# An antibody Fv against a PRC-barrel domain protein

The surface that this antibody Fv covered on its target, a PRC-barrel domain-containing protein from the TACK group of archaea, was built mostly of strands and adjoining loops. It mixed acidic and basic side chains with aromatic, aliphatic and small polar ones.

Target sequence: MARKISELYEMQVYTSDGQYLGITEDFVFDDVEGKLAALVVSTGRRGEKRTIPYDAVKACKDIYIVQV

Starting design: VH: QVQLQQSGPRLVRPSQTLSLTCAISGDSVSIRMIIWSWIRQSPSRGLEWLGRTEYKISWINDYAVSVKSRITVNPDTSRNQFTLQLNSVTPEDTALYYCARRPKPTKPGGAEDFDYWGQGTLVTVSS VL: QSALTQPASVSGSPGQSITISCTGTSSDINPDGGFNWYQQHPDKAPKVLLYEDSKRESGVSSRFSGSKSGNTASLTISGLQAEDQADYHCSSAPKNGQVVFGGGTKLTVL

The two are predicted to dock like this:
């Protein structure tokens, strides 16, 4: 089912083994392939971030599940 | 390296509008995951949060219940600043006004903390 | 009256430890939220010391520590030094998006 990208901001991100990583801050879009290439996850209060390739995403409903 | 520089008048007459500006360097006012706030301090009330603005998909504002009917906080991306307007002031609004930055919590239930503050502007409301 | 109660003043001698309390009620604070602590020297803006009850801001001495029990947060300063003389403010995650500060505590180093 298609979702607006606006619905995907500030979503909680967990690993597949249940570790909390942070919240989605932004996305990297591949304008050649027409798809999301990565999640930008805010992991700490001082601007710490983690960029996760989108092919690591295992689920995205109310939260993101990633395998990293 | 983030710095907040305040400006605005120091004397305002009762019933007029108090207007203050907070210029930002080191960050963009539209930076994601950052909340821009106004806080004031007086001997009788201590520190008192007034309101905030933040950019998510669009600009979102929220204000303290005590001033909600009189306050506006406006971002200005072209000048990289944000402003406070407090209407219909009385002598009870005399205070030292600060702008401050708050990173958004990165986990549920995270505490709100203000990591950078402006230098403060003492505003006196009197005839 | 502030929704968070702090003692108006505390004092200690150099080398001692002191504790400043900050107490809210369950009606005024989010039970799952954390407490922050700010230090304010005269004529200066507040500066964050601790966030999320006990985590120190970068550059803050390990002499500053924090804890929370129920609706009461505590700031402890060990090895008290003259430069610790300042006002100390707490805040908590509020209900309904409203940010709340304590009334402040003046620390005097004798």
């Amino acid at each position: 089912m298609a979702r607006k990208i606006s619905e995907l901001y500030e979503m909680q991100v967990y690993t597949s083994d249940g570790q909390y990583l942070g919240i989605t801050e932004d996305f990297v879009f591949d304008d050649v392939e027409g798809k999301l290439a990565a999640l930008v996850v805010s992991t700490g209060r001082r601007g710490e971030k983690r960029t996760i390739p989108y092919d690591a995403v295992k689920a995205c409903k109310d939260i993101y599940i990633v395998q990293v | 390296q983030v710095q907040l520089q305040q400006s605005g008048p120091r004397l305002v007459r009762p019933s007029q509008t108090l207007s203050l500006t907070c210029a930002i360097s080191g960050d963009s006012v539209s930076i994601r995951m950052i909340i821009w706030s106004w806080i004031r301090q007086s001997p009788s009330r201590g520190l008192e949060w007034l309101g905030r603005t933040e950019y998510k998909i669009s600009w979102i504002n929220d204000y303290a219940v005590s001033v909600k009917s009189r306050i506006t906080v406006n971002p200005d991306t072209s000048r990289n600043q944000f402003t406070l307007q407090l209407n219909s002031v009385t002598p009870e609004d005399t205070a030292l006004y600060y702008c401050a930055r708050r990173p958004k919590p990165t986990k549920p239930g995270g505490a709100e903390d203000f990591d950078y503050w402006g230098q403060g502007t003492l505003v006196t409301v009197s005839s | 009256q502030s929704a968070l109660t702090q003692p108006a003043s505390v004092s200690g001698s150099p080398g001692q430890s002191i504790t400043i309390s900050c107490t809210g009620t369950s009606s005024d604070i989010n039970p799952d939220g954390g407490f922050n602590w700010y230090q304010q020297h005269p004529d200066k803006a507040p500066k964050v010391l601790l966030y999320e009850d006990s985590k120190r801001e970068s550059g803050v001495s390990s002499r500053f520590s924090g804890s929370k029990s129920g609706n009461t947060a505590s700031l402890t300063i060990s090895g008290l030094q003259a430069e610790d003389q300042a006002d100390y403010h707490c805040s908590s995650a509020p209900k309904n998006g409203q940010v709340v500060f304590g009334g402040g505590t003046k620390l005097t180093v004798l």

All structures were generated by a model, and all effects on binding were predicted from them rather than measured. Binder residues are marked heavy or light and numbered sequentially along each chain, not by an antibody scheme. Each round edited the best design so far and was compared with it.

Round 1. The edit heavy E54R reversed a charge in CDR-H2, where the glutamate had lain close to the similarly charged target Glu10. The predicted outcome was a more stable complex, and the edit was kept. Heavy Arg54 formed a salt bridge with target Glu10, so attraction had probably replaced repulsion. Other contacts moved as well, with heavy Lys104 switching its salt bridge from target Glu10 to Glu25.

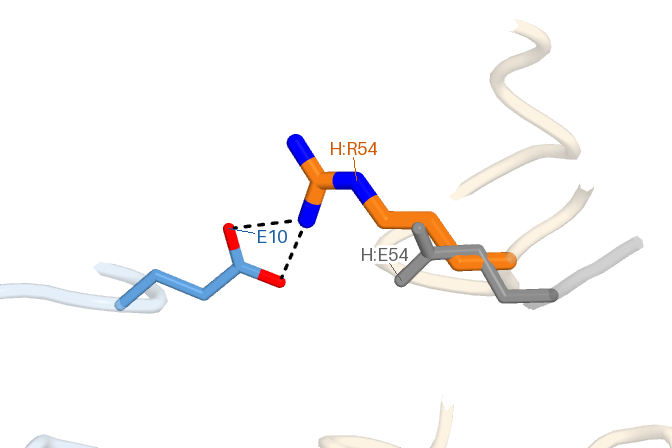
Heavy E54R is shown with the old side chain in gray, the new one in orange and target Glu10 in blue. Each close-up shows one of several predicted models, with close polar atoms joined by dashes; some don't hold up in repeat predictions, and the text doesn't count them.

Round 2. Light Y51L put leucine in place of a framework tyrosine that rested against target Arg45. The edit was predicted to weaken binding greatly and was dropped. The variant could not be placed on the target with confidence, so its contacts were unknown. An aromatic ring offers arginine a flat face, which leucine may have been unable to imitate.

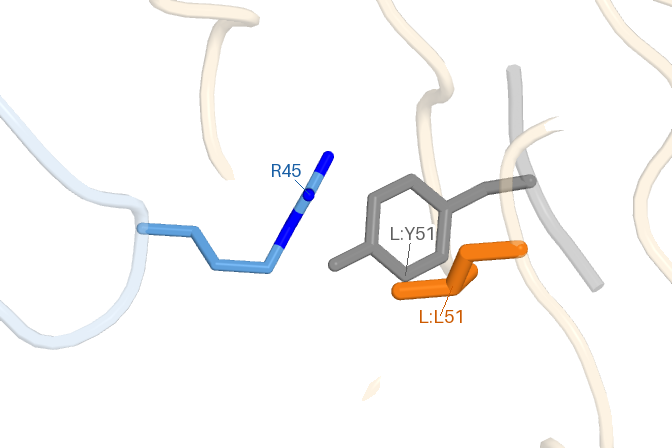
Light Y51L is shown beside target Arg45.

Round 3. Heavy I31R, I57S and R102S changed all three heavy CDRs. Heavy Ile57 had lain against target Ser6 and Tyr9, while the other two residues had no lasting contact. The modelled interaction benefited greatly, and all three edits were carried forward. Heavy Ser57 only grazed target Ser6, and heavy Arg31 and Ser102 found no steady partner. The pose shifted, however, bringing heavy Met33 against target Glu10 and returning heavy Lys104 to that glutamate. Better seating may explain the gain, but no single edit could be credited.

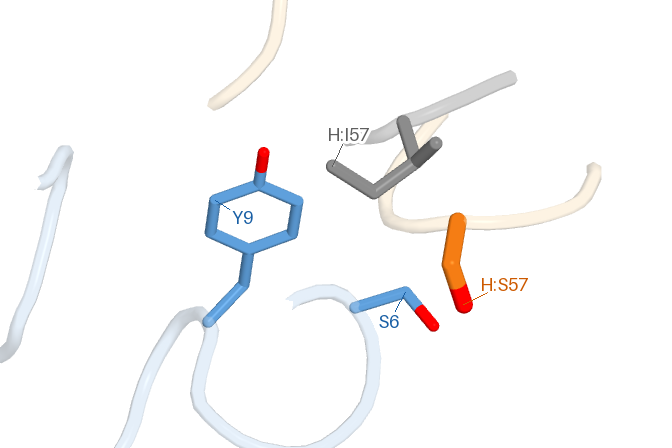
Heavy I57S is shown with target Ser6 and Tyr9.

Round 4. Heavy T106G removed a CDR-H3 side chain. The threonine had fitted against target Ser42, Thr43 and Gly44 and made a backbone hydrogen bond to target Tyr20. Bearing glycine, the binder was expected to bind less strongly, so threonine stayed. The hydrogen bond survived, but the fit against the other residues did not, which suggested that the side chain's bulk was useful.

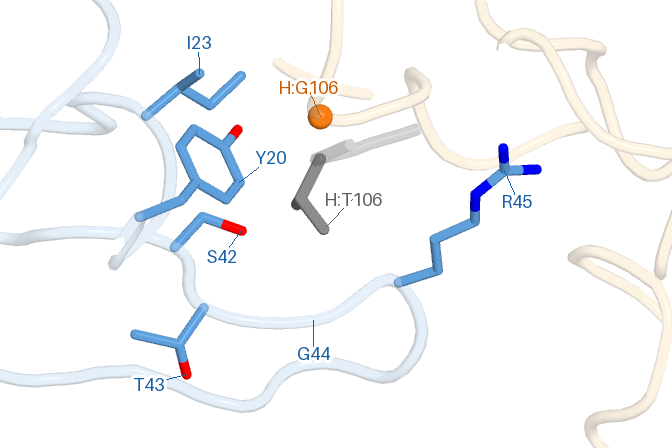
Heavy T106G is shown among target residues including Tyr20, Ser42, Thr43 and Gly44.

Round 5. Heavy R32P replaced a CDR-H1 arginine that leaned on target Tyr9 and formed a salt bridge with target Asp26. As a result, much predicted affinity was lost, and the edit was discarded. Proline held no steady contact. It has neither the reach nor the charge of arginine, and its ring may also have strained the loop.

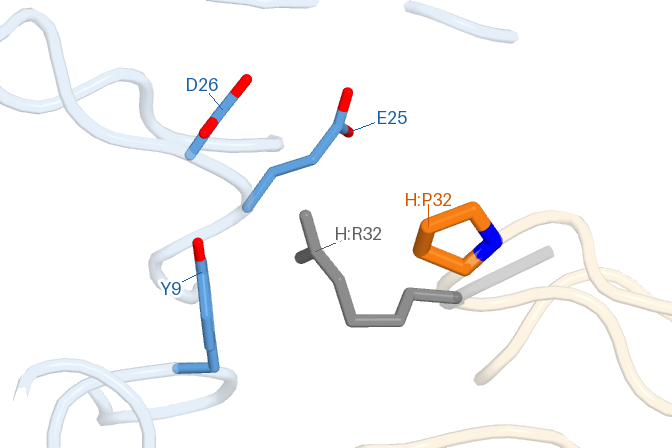
Heavy R32P is shown with target Tyr9, Glu25 and Asp26.

Round 6. Heavy K107F was combined with light E52Q and E57Q. Heavy Lys107 in CDR-H3 had only brushed target Tyr20, while light Glu52 and Glu57 in CDR-L2 had formed salt bridges with target Arg45 and Arg46, respectively. The computed outcome was a far less stable complex, and none of the edits was kept. Heavy Phe107 still brushed the tyrosine, light Gln52 lost steady contact, and light Gln57 hydrogen-bonded to target Arg46. Removing negative charge beside the arginines was the likeliest cause, although the edits were not tested separately.

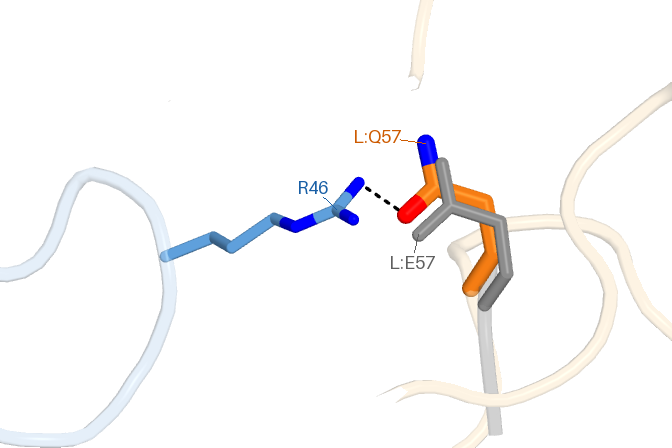
Light E57Q is shown beside target Arg46.

Round 7. Heavy K56I put a branched hydrophobic residue in CDR-H2, where lysine had lain along target Tyr9 and Glu10. The edit sharply weakened predicted binding, and lysine was retained. Isoleucine touched the same residues, so the contacts did not explain the result. A positive charge near the target glutamate may have helped even without a salt bridge.

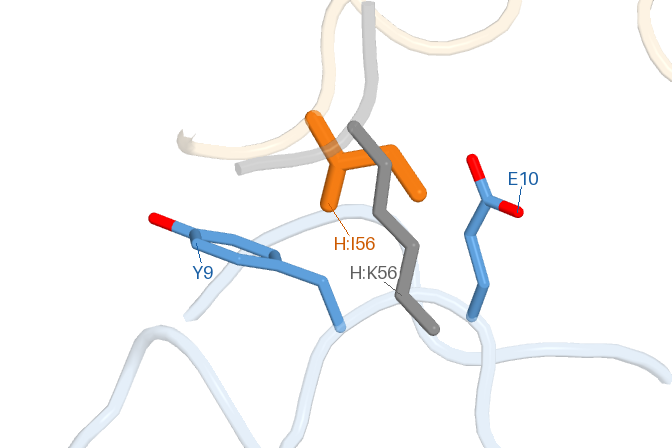
Heavy K56I is shown with target Tyr9 and Glu10.

Round 8. Heavy K104L in CDR-H3 came with light P94T in CDR-L3. The lysine had touched target Ile23 and Glu10, forming a salt bridge with the latter, and the proline had no stable contact. The interaction was predicted to benefit, and both edits entered the best design so far. Heavy Leu104 rested against target Glu10, while light Thr94 remained unengaged. With heavy Arg54 already paired to that glutamate, the lysine's charge may not have repaid the cost of shedding water, though the light edit could also have contributed.

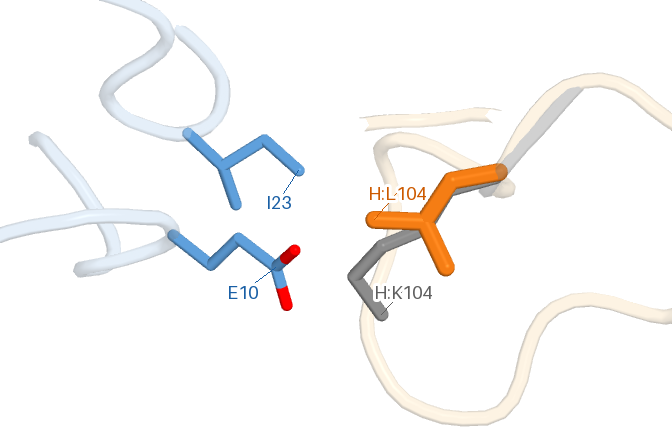
Heavy K104L is shown with target Glu10 and Ile23.

Round 9. Heavy G109Y added a large ring at a CDR-H3 position that had no regular contact with the target. Bearing tyrosine, the binder was predicted to bind with about the same strength, and glycine stayed. The ring found no partner either, so it was probably accommodated outside the interface.

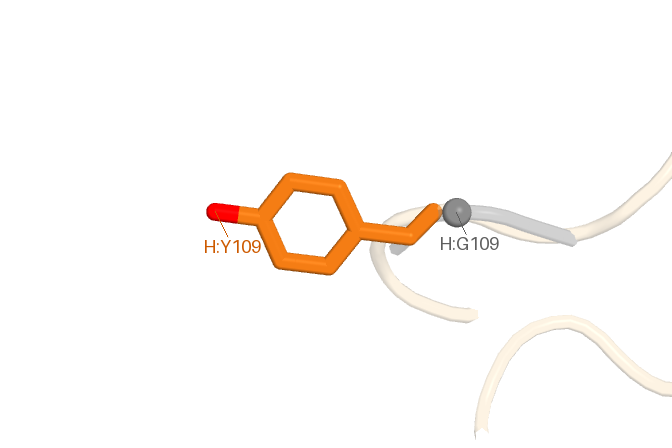
Heavy G109Y is shown with no target residue near enough to be drawn.

Round 10. Heavy R31K and T106V were made together. Heavy Arg31 had no steady partner, while heavy Thr106 met target Ser42, Thr43 and Gly44 and made its backbone hydrogen bond to target Tyr20. Predicted affinity was neither appreciably gained nor lost, and the pair was not adopted. Heavy Lys31 stayed unengaged, and valine preserved the threonine's contacts while adding target Gly22. Taken with the glycine variant, this suggested that shape mattered more here than the hydroxyl group.

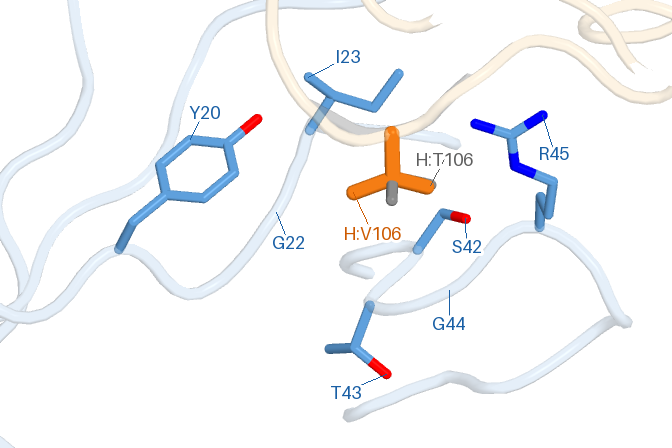
Heavy T106V is shown among target residues including Tyr20, Gly22, Ser42, Thr43 and Gly44.

Round 11. Heavy P103Q and P108Q, both in CDR-H3, were joined by light E57Y. Heavy Pro103 had touched target Arg45, heavy Pro108 had lain against target Gln12 and Tyr20, and light Glu57 had paired with target Arg46. The edits strongly destabilized the modelled complex and were dropped. Heavy Gln103 hydrogen-bonded to the backbone of target Arg46, heavy Gln108 did so to target Gln12, and light Tyr57 leaned on target Arg46. These contacts apparently did not make up for the combined loss of a salt bridge and the prolines' fit and rigidity.

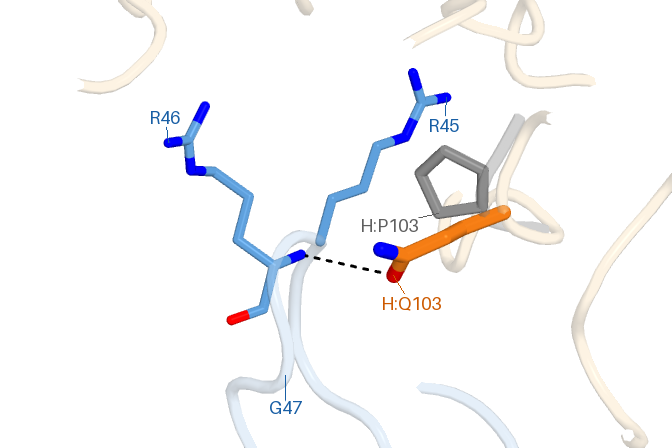
Heavy P103Q is shown with target Arg45, Arg46 and Gly47.

Round 12. Heavy R54L replaced the arginine paired with target Glu10, and heavy G110D replaced a CDR-H3 glycine that skimmed target Arg45. Together they were predicted to weaken binding severely, and neither was kept. Heavy Asp110 gained a salt bridge to target Arg45, but heavy Leu54 made no lasting contact, and heavy Lys56 left target Tyr9. Another acid beside an arginine that already had acidic partners may have been worth less than the lost pairing.

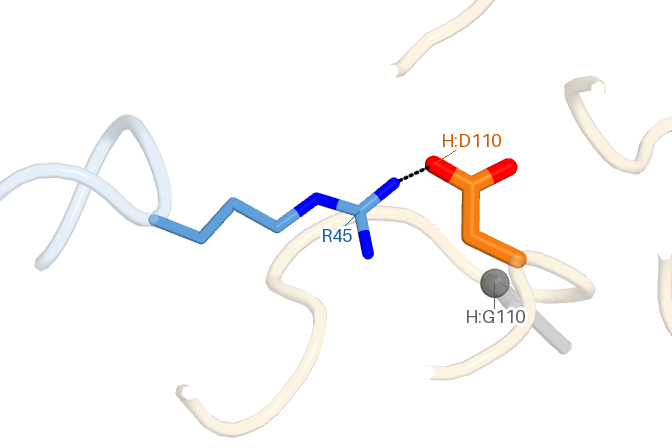
Heavy G110D is shown beside target Arg45.

Round 13. Heavy M33G removed a CDR-H1 side chain that stretched across target Glu10, Ile23 and Glu25. The computed interaction suffered greatly, and methionine stayed. Glycine held no steady contact, and the hydrogen bond from heavy Arg32 to the backbone of target Glu25 also disappeared. The flexible methionine had probably covered a nonpolar patch formed by the isoleucine and the carbon stems of the glutamates.

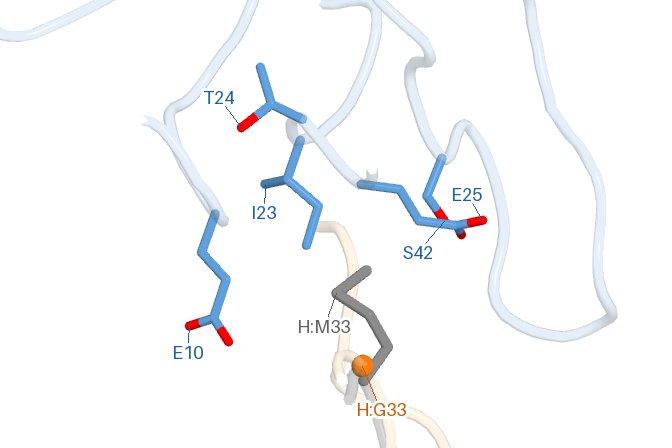
Heavy M33G is shown among target residues including Glu10, Ile23 and Glu25.

Round 14. Heavy R32K and M33A changed adjacent residues. The arginine had engaged target Tyr9, Asp26 and the Glu25 backbone, and the methionine had covered target Glu10, Ile23 and Glu25. Bearing both edits, the binder was expected to bind far less strongly, and the variant was set aside. Heavy Lys32 made only glancing contact with target Tyr9 and Glu25, as did heavy Ala33 with target Glu10. Keeping charge and nonpolar character with shorter side chains seemed insufficient, although the share of each edit was unknown.

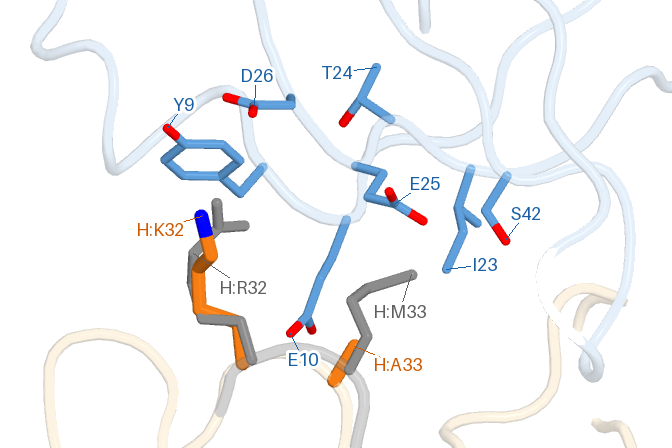
Heavy R32K and M33A are shown among target residues including Tyr9, Glu10, Ile23, Glu25 and Asp26.

Round 15. Heavy D113Q put a neutral amide in CDR-H3, where aspartate had formed salt bridges with target Arg45 and Arg46. As a result, computed affinity fell steeply, and aspartate was retained. Glutamine lay against target Arg45 and hydrogen-bonded to it, while heavy Pro105 and Ala111 lost their contacts with that residue. Neutral hydrogen bonds appeared a poor substitute for a charge serving both arginines, even though light Glu57 gained a salt bridge to target Arg45.

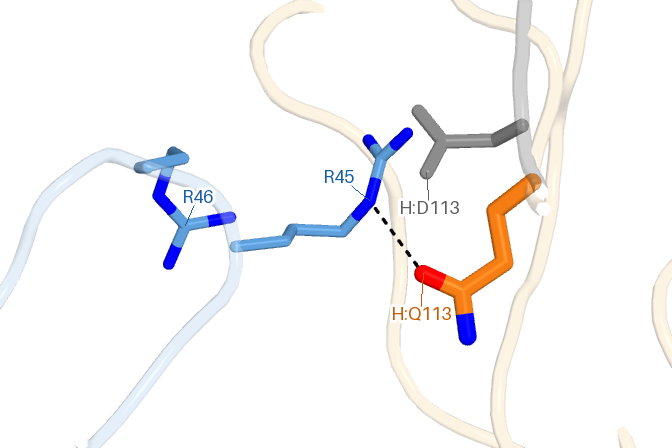
Heavy D113Q is shown with target Arg45 and Arg46.

Round 16. Heavy R32Y and light E52W exchanged charged residues for aromatic ones. Heavy Arg32 had contacted target Tyr9, Glu25 and Asp26, and light Glu52 had paired with target Arg45. The predicted outcome was a much less stable complex, and neither edit was kept. Heavy Tyr32 settled against target Tyr9, Glu10 and Glu25, and light Trp52 against target Gly44. Each position had given up a salt bridge, and the rings' contacts presumably failed to offset the combined loss.

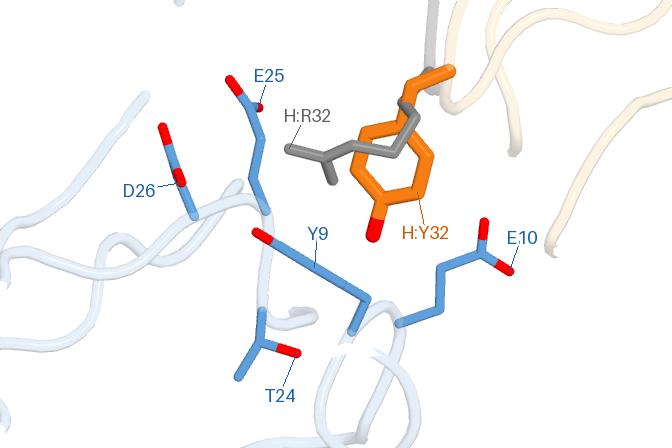
Heavy R32Y is shown among target residues including Tyr9, Glu10, Glu25 and Asp26.

The best design overall was that of round 8, which carried heavy I31R, E54R, I57S, R102S and K104L with light P94T. It was predicted to bind far better than the start, and its interface was modelled with confidence.

Final design: VH: QVQLQQSGPRLVRPSQTLSLTCAISGDSVSRRMIIWSWIRQSPSRGLEWLGRTRYKSSWINDYAVSVKSRITVNPDTSRNQFTLQLNSVTPEDTALYYCARSPLPTKPGGAEDFDYWGQGTLVTVSS VL: QSALTQPASVSGSPGQSITISCTGTSSDINPDGGFNWYQQHPDKAPKVLLYEDSKRESGVSSRFSGSKSGNTASLTISGLQAEDQADYHCSSATKNGQVVFGGGTKLTVL

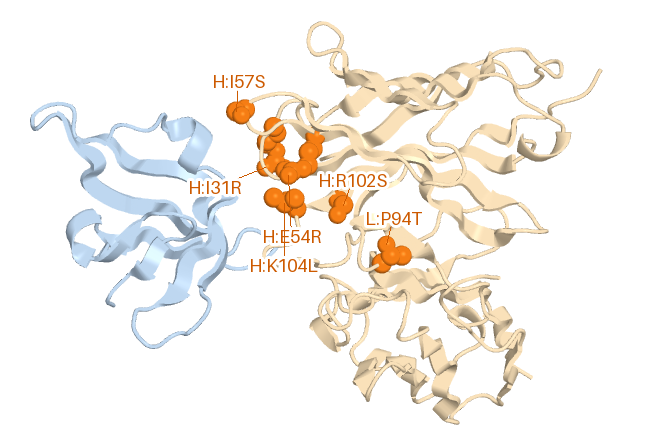
The whole final complex is shown with the target in pale blue, the binder in pale orange and the side chains that differ from the start as orange spheres.

The predictions favored a binder that matched two oppositely charged regions of the target. The acidic region around target Glu10, Glu25 and Asp26 was best met by arginines at heavy 32 and 54, lysine at heavy 56, and a long nonpolar methionine at heavy 33. Not every positive charge there was needed, since the best design had leucine at heavy 104. The basic loop bearing target Arg45 and Arg46 favored aspartate at heavy 113 and tyrosine at light 51, along with glutamates at light 52 and 57, although those two were changed only in combinations. Heavy 106 suited a small branched residue, either threonine or valine.

The predictions disfavored an acid facing target Glu10, neutral replacements for the acids facing the target arginines, and trimming close-fitting side chains to glycine. Less directly, they supported keeping the prolines at heavy 103 and 108. Variants that traded charge pairs with the target arginines for hydrogen bonds or aromatic contacts were consistently predicted to bind far less well.